Student: A tryptophan sits in a loop of the target, with several binder side chains gathered around it. The target is 2-amino-4-hydroxy-6-hydroxymethyldihydropteridine pyrophosphokinase from an unclassified Lysobacter: MQDVYVGFGGNLGDVAATFDAALSELLAESDARFISGSFLYRSPPWGGVAQPDYLNAVVHLQSARSAQSLLQLMLSIEKRHGRDRNTEVRWGARTLDLDLLLYGDSEIDEDHLQVPHPRVLARAFVVIPLLDIADSQLRVNGVTLRDAAETHSGAIIEKLPRQIQPESKHEADSTT

The starting design is a 63-residue minibinder: MTKEEKLVALLKKVEPEFKEKAKGKPVAEAHKEMKKLFDKYGKEYGVDNWDDFDDFLEDEIFQ

Backbone model:
């Protein structure tokens, strides 16, 4: 069992609902156990370009699946939620982005898979939600999450009063 | 200057003009405006490859 952190992002459609649905699919289709989910965070598109604000969240789960297997599942979930890499425009709005941020203590550097994710510390919309659920003294490339977050003190990012969580199986199953 | 430092410098140069020209525009139109700014200033800042700048913006600025 490895401690896995997965980043969720999007700015098209009912993004918060998409996050919860994608998390439920990830858990159901893998041997993953849900540990915790961050709050959702909102940030504006850069430059004032006419597209919706982004939402981001991070999830901590435990899985016996390999990082490569989790990545393949995440790519299939993105596609299921309307991600079409053949027709996407540069800088365009997206229904769902899933990123493998951390996979236990592993360092993986393959053509299609890099863990820790190369931008995990460089993005306020990753570091800040990651701090909701990870130890602030956790080191990535020699830098603690606390120190990384301090470099983002000027970021325009708003914490929302909602946490990413799996869809309720009781309510989804509603008396059936 | 490193490749990344040159990309950052170019971004700082073009940002005010981009924000003015692209304000409220659809993303495809904003992308075209940035290409024009790259053509105008890129060589001066040692950034010769549009794809390098476009990828930098995609990865660093637009999630």
């Amino acid at each position: 069992m490895q401690d896995v952190y997965v980043g969720f992002g999007g700015n098209l459609g009912d993004v918060a609902a998409t996050f919860d649905a994608a998390l439920s699919e990830l858990l159901a289709e893998s041997d993953a156990r849900f540990i915790s989910g961050s709050f959702l965070y909102r940030s504006p598109p850069w430059g004032g370009v006419a597209q919706p604000d982004y939402l981001n969240a991070v999830v901590h789960l435990q899985s016996a699946r390999s990082a490569q297997s989790l990545l393949q599942l995440m790519l299939s979930i993105e596609k299921r939620h309307g991600r079409d890499r053949n027709t996407e425009v540069r800088w365009g709005a997206r229904t769902l982005d899933l990123d493998l941020l951390l996979y236990g203590d592993s360092e993986i550097d393959e053509d299609h898979l890099q863990v820790p994710h190369p931008r995990v510390l460089a993005r306020a919309f990753v570091v800040i939600p990651l701090l909701d659920i990870a130890d602030s003294q956790l080191r990535v490339n020699g830098v603690t999450l606390r120190d990384a977050a301090e470099t983002h003190s000027g970021a325009i990012i708003e914490k929302l009063p909602r946490q990413i969580q799996p869809e309720s199986k009781h309510e989804a199953d509603s008396t059936t | 200057m490193t490749k990344e430092e040159k990309l950052v410098a170019l971004l700082k140069k073009v940002e005010p003009e981009f924000k003015e020209k692209a304000k409220g525009k659809p993303v495809a139109e904003a992308h075209k405006e940035m290409k024009k700014l790259f053509d105008k200033y890129g060589k001066e800042y040692g950034v010769d490859n549009w794809d390098d700048f476009d990828d930098f913006l995609e990865d660093e600025i637009f999630q």

How do they meet?

Tutor: Every structure and outcome here is computed, with nothing measured at the bench. That tryptophan is target W46. It and target W91 contact mostly nonpolar side chains from the binder's three helices, while acidic residues on helix 3 pair with target R90 and R94. Each trial makes a change to the best binder so far, the baseline.

Student: Binder E15, on helix 1, rests against target W46. What is the expected affinity change for E15F?

Tutor: None to speak of, so the baseline stays. The phenylalanine touches W46 and also target G47, but the added contact brings no evident gain.

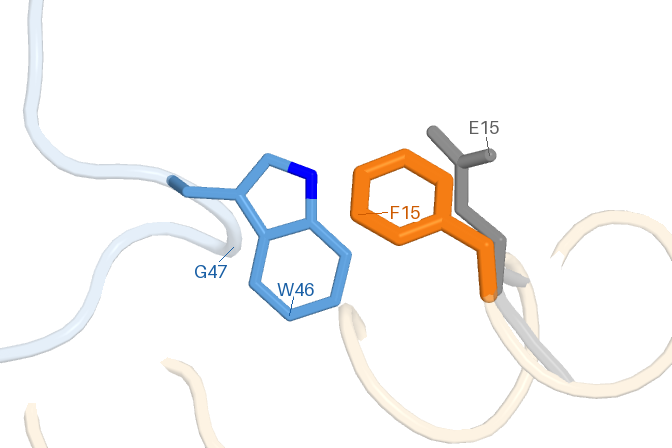
E15F beside target W46 and G47, with the old side chain gray, the new one orange and target residues blue. These views use one predicted model apiece and draw its polar contacts as dashes; some don't hold up in repeat predictions, and the text doesn't count them.

Student: On helix 3, L57 contacts target W91. Can L57F be regarded as beneficial?

Tutor: No, it is predicted to be inconsequential. The ring reaches both target tryptophans, but binder M34 loses W46, so gains and losses may cancel.

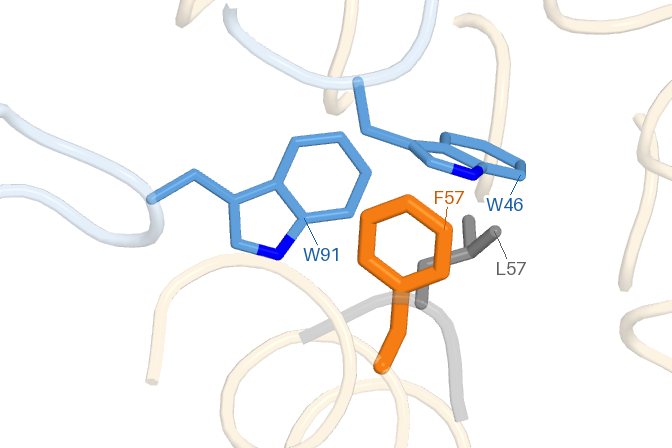
L57F with target W46 and W91.

Student: Binder K25, in a loop, hydrogen-bonds to target A50. Does K25H strengthen the hold?

Tutor: No, modelled binding stays roughly where it was. The bond joins backbone to backbone and survives with histidine, which probably explains the tolerance.

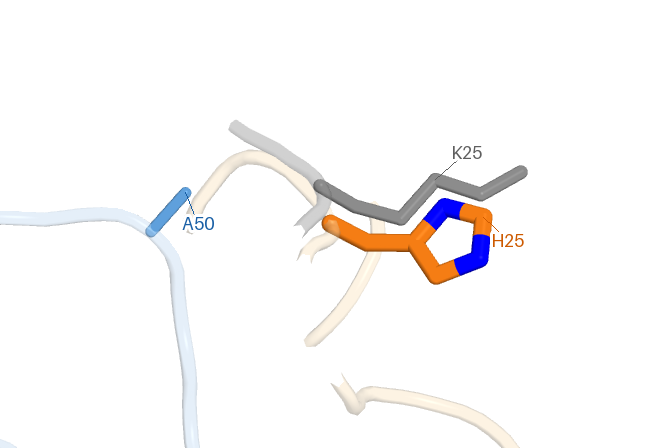
K25H with target A50.

Student: A22, on helix 1, only grazes target G48 and V49. Which way does A22S shift affinity?

Tutor: Neither way, by prediction. Serine brushes those residues and target G47, apparently too lightly for its hydroxyl to matter.

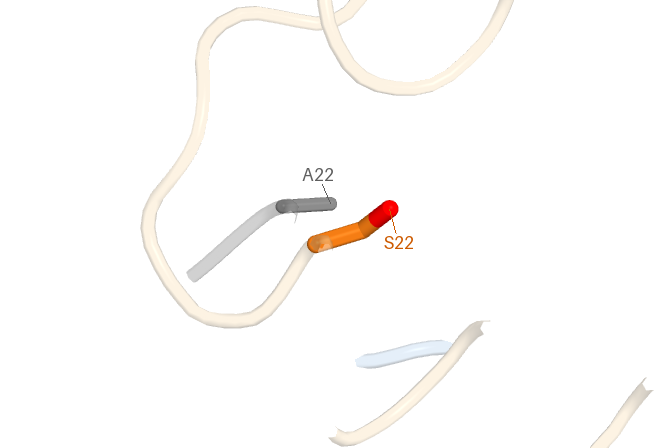
A22S, with no target residue near enough to draw.

Student: Binder D48 lies in a loop without lasting target contact. Is D48E worth synthesizing for tighter binding?

Tutor: Probably not; predicted binding looks unchanged. Glutamate keeps the charge, and its extra length finds no steady partner.

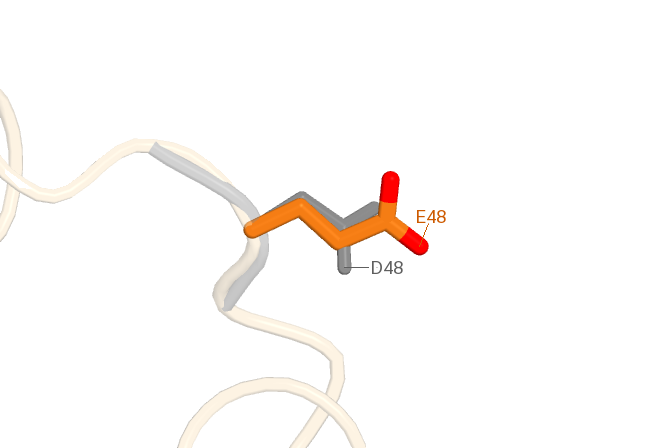
D48E, with no target residue in drawing range.

Student: The binder's terminal Q63 touches target Y54 and F125 and hydrogen-bonds to N56. Is Q63E likely to reinforce the interaction?

Tutor: No, it is expected to leave it as is. Those contacts go, and the new negative charge lies near target D97 and D99. That looks unfavorable, so perhaps this end of the chain contributes little.

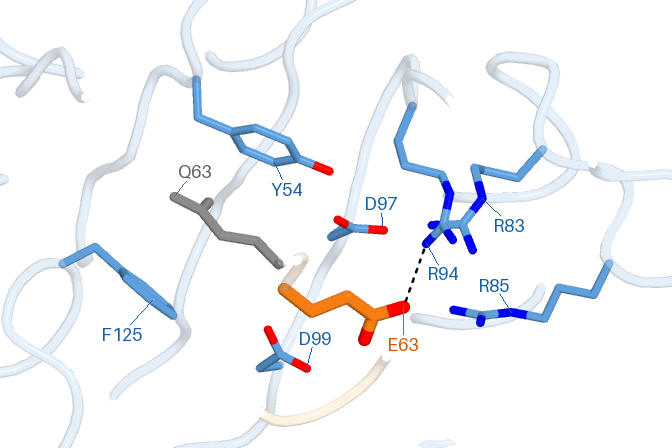
Q63E among target residues including Y54, D97, D99 and F125.

Student: Back to binder L57, against target W91. What should L57D do to affinity?

Tutor: A decrease is predicted, and leucine stays. The variant cannot be placed reliably on the target, so its contacts are unknown. A likely reason is the cost of putting a short, charged group where nonpolar leucine and phenylalanine both fit.

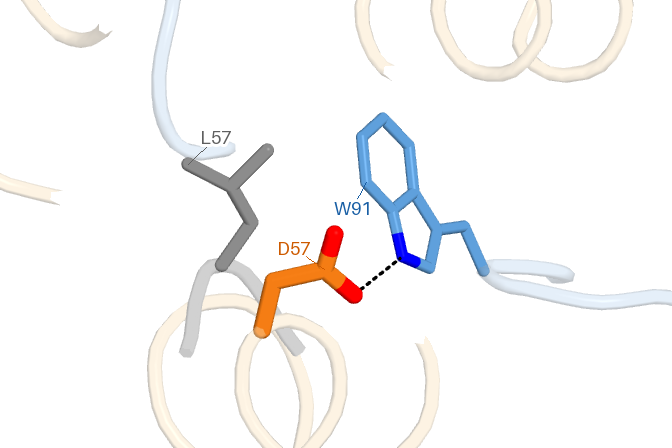
L57D with target W91.

Student: The binder's loop residue P26 skims target V49 and A50. Does P26Y benefit engagement?

Tutor: No, the computed effect is negligible. Tyrosine settles against A50, but that small side chain may offer a ring too little surface.

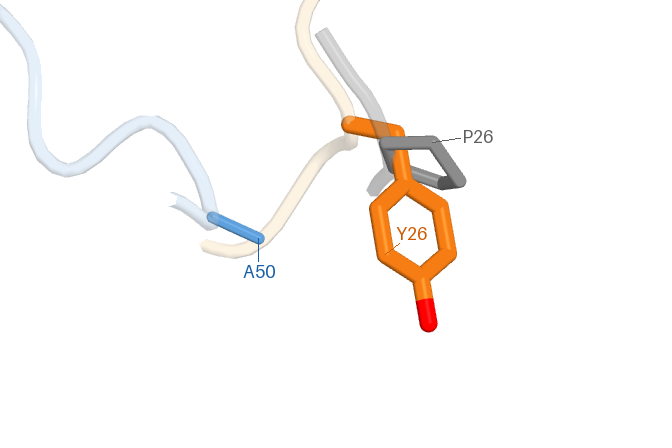
P26Y with target A50.

Student: D59, on helix 3, touches target R119 and has a backbone hydrogen bond to R123. Does D59L tighten the grip?

Tutor: No, predicted binding is about level. Leucine loses R119 but keeps the backbone bond, suggesting that this charge is dispensable.

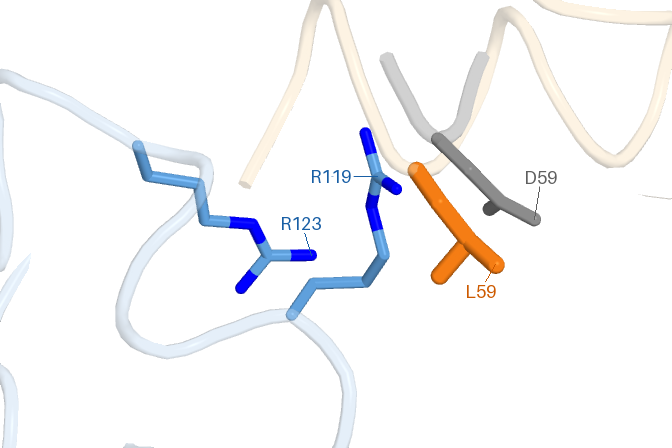
D59L with target R119 and R123.

Student: Its neighbor E58 lies against target R90 and W91, hydrogen-bonds to the W91 backbone and forms a salt bridge with R94. In which direction does E58I move affinity?

Tutor: Neither; it is expected to hold steady. Isoleucine gives up both polar bonds but still contacts R90 and W91. That packing may suffice, or a new salt bridge from binder E4 to target R119 may compensate.

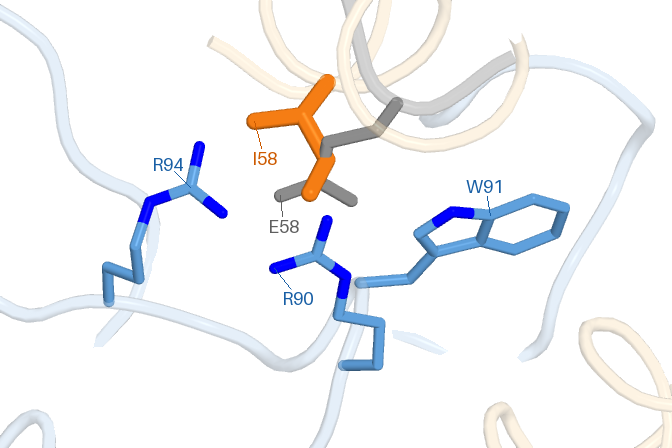
E58I with target R90, W91 and R94.

Student: L11, on helix 1, leans on target W46. Is L11Q worth making?

Tutor: Probably not, as computed binding is much the same. Glutamine also reaches W46, so this spot seems to accept a polar side chain.

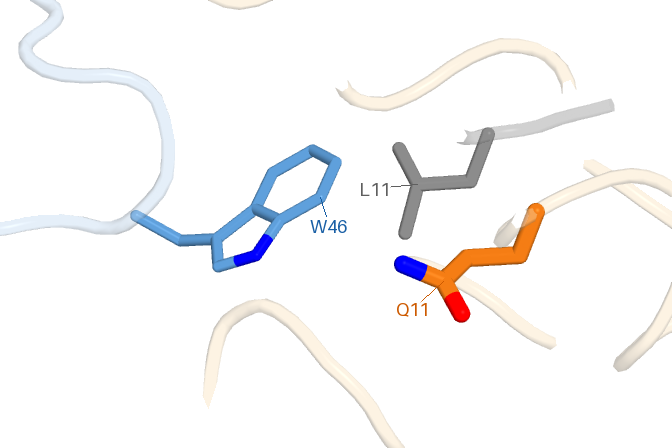
L11Q with target W46.

Student: I61 meets target W46 from helix 3. Would I61V reinforce the interaction?

Tutor: No, the prediction leaves it about as it is. The smaller valine still touches W46, so the missing carbon apparently adds little. The baseline remains the starting design.

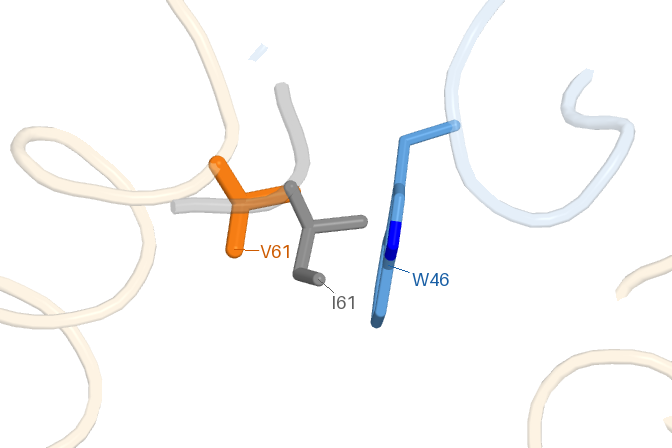
I61V with target W46.

Student: F18, on helix 1, contacts target W46, G47, V49 and W91. What affinity change do you expect from F18W?

Tutor: A predicted increase, making this the new baseline. Tryptophan keeps the same partners. Meanwhile binder E15 gains a hydrogen bond to target W46, binder L57 also reaches W46, and binder E4 replaces D59 against target R119. The larger ring plausibly improves the fit around the target's loop.

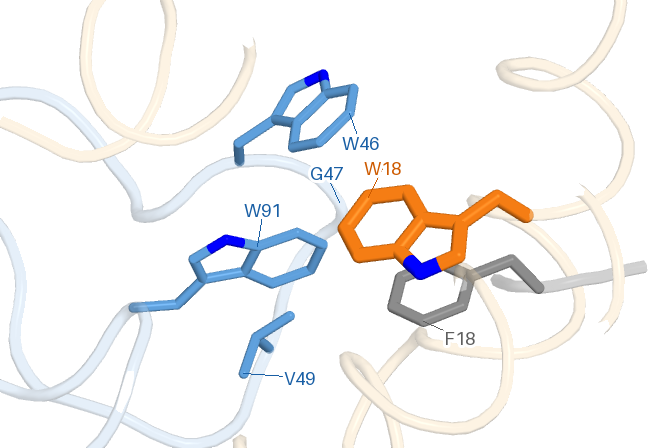
F18W with target W46, G47, V49 and W91.

Student: Binder E15 now both touches and hydrogen-bonds to target W46. Can E15L be considered beneficial?

Tutor: No, it is predicted to be detrimental, so glutamate stays. Leucine touches W46 but cannot make the hydrogen bond; binder L57 also loses W46, and binder K19 loses target G47. The missing bond is a likely cause. That fits the neutral E15F trial, whose baseline has no such bond to lose.

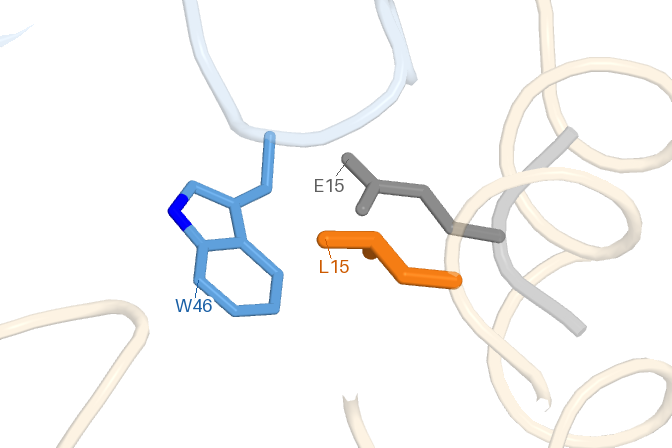
E15L with target W46.

Student: Take binder I61 again, resting on target W46. Does I61F strengthen the hold?

Tutor: Yes, predicted binding is far stronger, and I61F joins F18W in the baseline. Phenylalanine still contacts W46, and neighboring binder F62 gains a backbone hydrogen bond to target R94. A broad aromatic face probably suits the tryptophan better than branched isoleucine or valine does, though the contacts alone don't explain so large a gain.

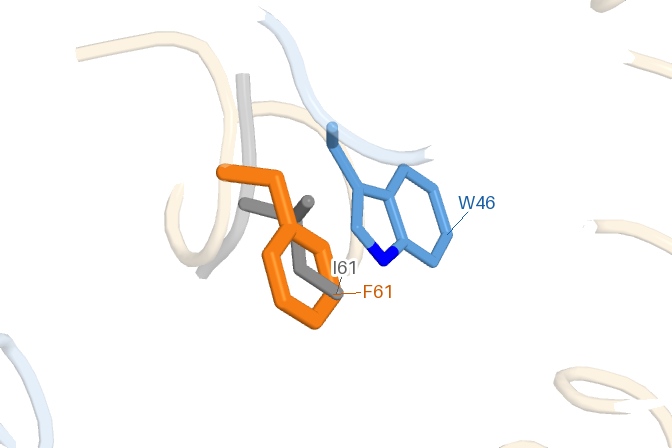
I61F with target W46.

Student: In this baseline E4, on helix 1, lies against target R119 in a salt bridge. Which way does E4G push affinity?

Tutor: Neither way appreciably, in the prediction. Glycine has no stable target contact, while binder V8 now touches R119. The bridge may be worth little, or V8 may offset its loss.

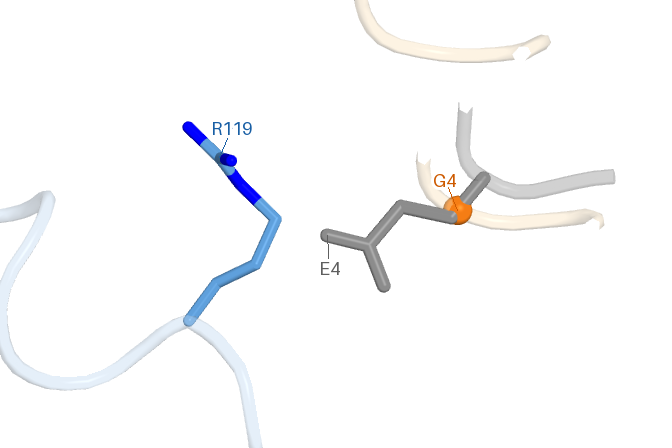
E4G with target R119.

Student: H31, on helix 2, touches target R90 and W91. Is H31R worth synthesizing?

Tutor: Probably not; modelled binding looks unchanged. Arginine keeps both contacts while putting a positive charge near R90. Acidic binder residues around R90 may soften the repulsion.

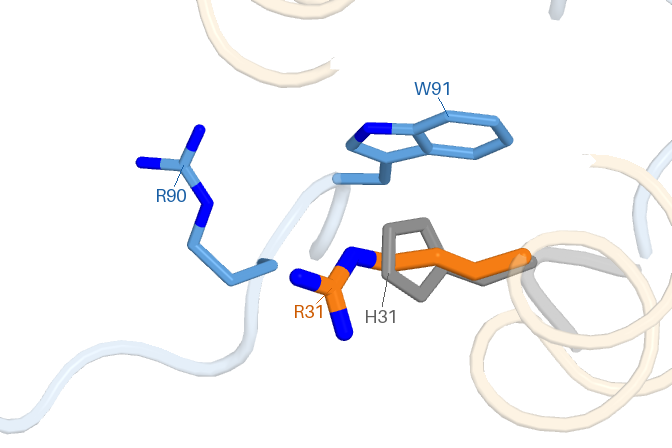
H31R with target R90 and W91.

Student: Which design comes out best overall?

Tutor: The one carrying F18W and I61F, predicted to bind far better than the start, with a confidently modelled interface: MTKEEKLVALLKKVEPEWKEKAKGKPVAEAHKEMKKLFDKYGKEYGVDNWDDFDDFLEDEFFQ

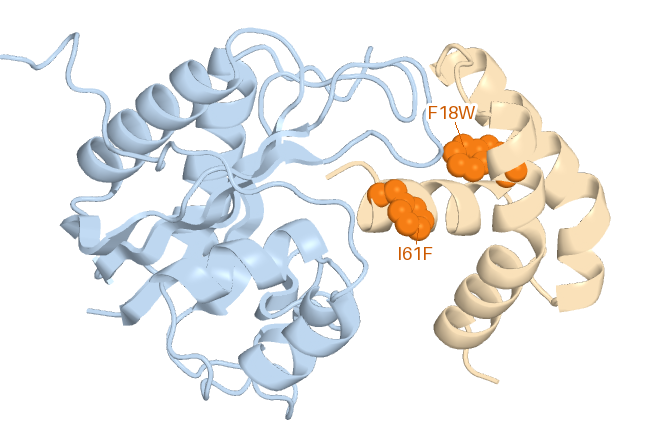
The final complex, with the target pale blue, the binder pale orange and the F18W and I61F side chains as orange spheres.

Student: So what does this target want from a binder?

Tutor: The predictions favor aromatic and nonpolar packing around target W46 and W91: tryptophan at binder position 18 and especially phenylalanine at 61, the latter tested only alongside W18. With W18 present, they favor glutamate at 15, which hydrogen-bonds to W46, and at 57 they accept leucine or phenylalanine.

Binder M34 and F62 also touch both tryptophans, and the backbone of binder G24 and K25 bonds to target G48 and A50. Binder D54, D55, E58 and E60 meet the target's arginines, though only E58 is tested among these acids, and it appears replaceable. Single changes at binder positions 4, 11, 22, 25, 26, 31, 48, 59 and 63 make little predicted difference. What the predictions advise against is aspartate at 57, or giving up the hydrogen bond at 15 once it forms.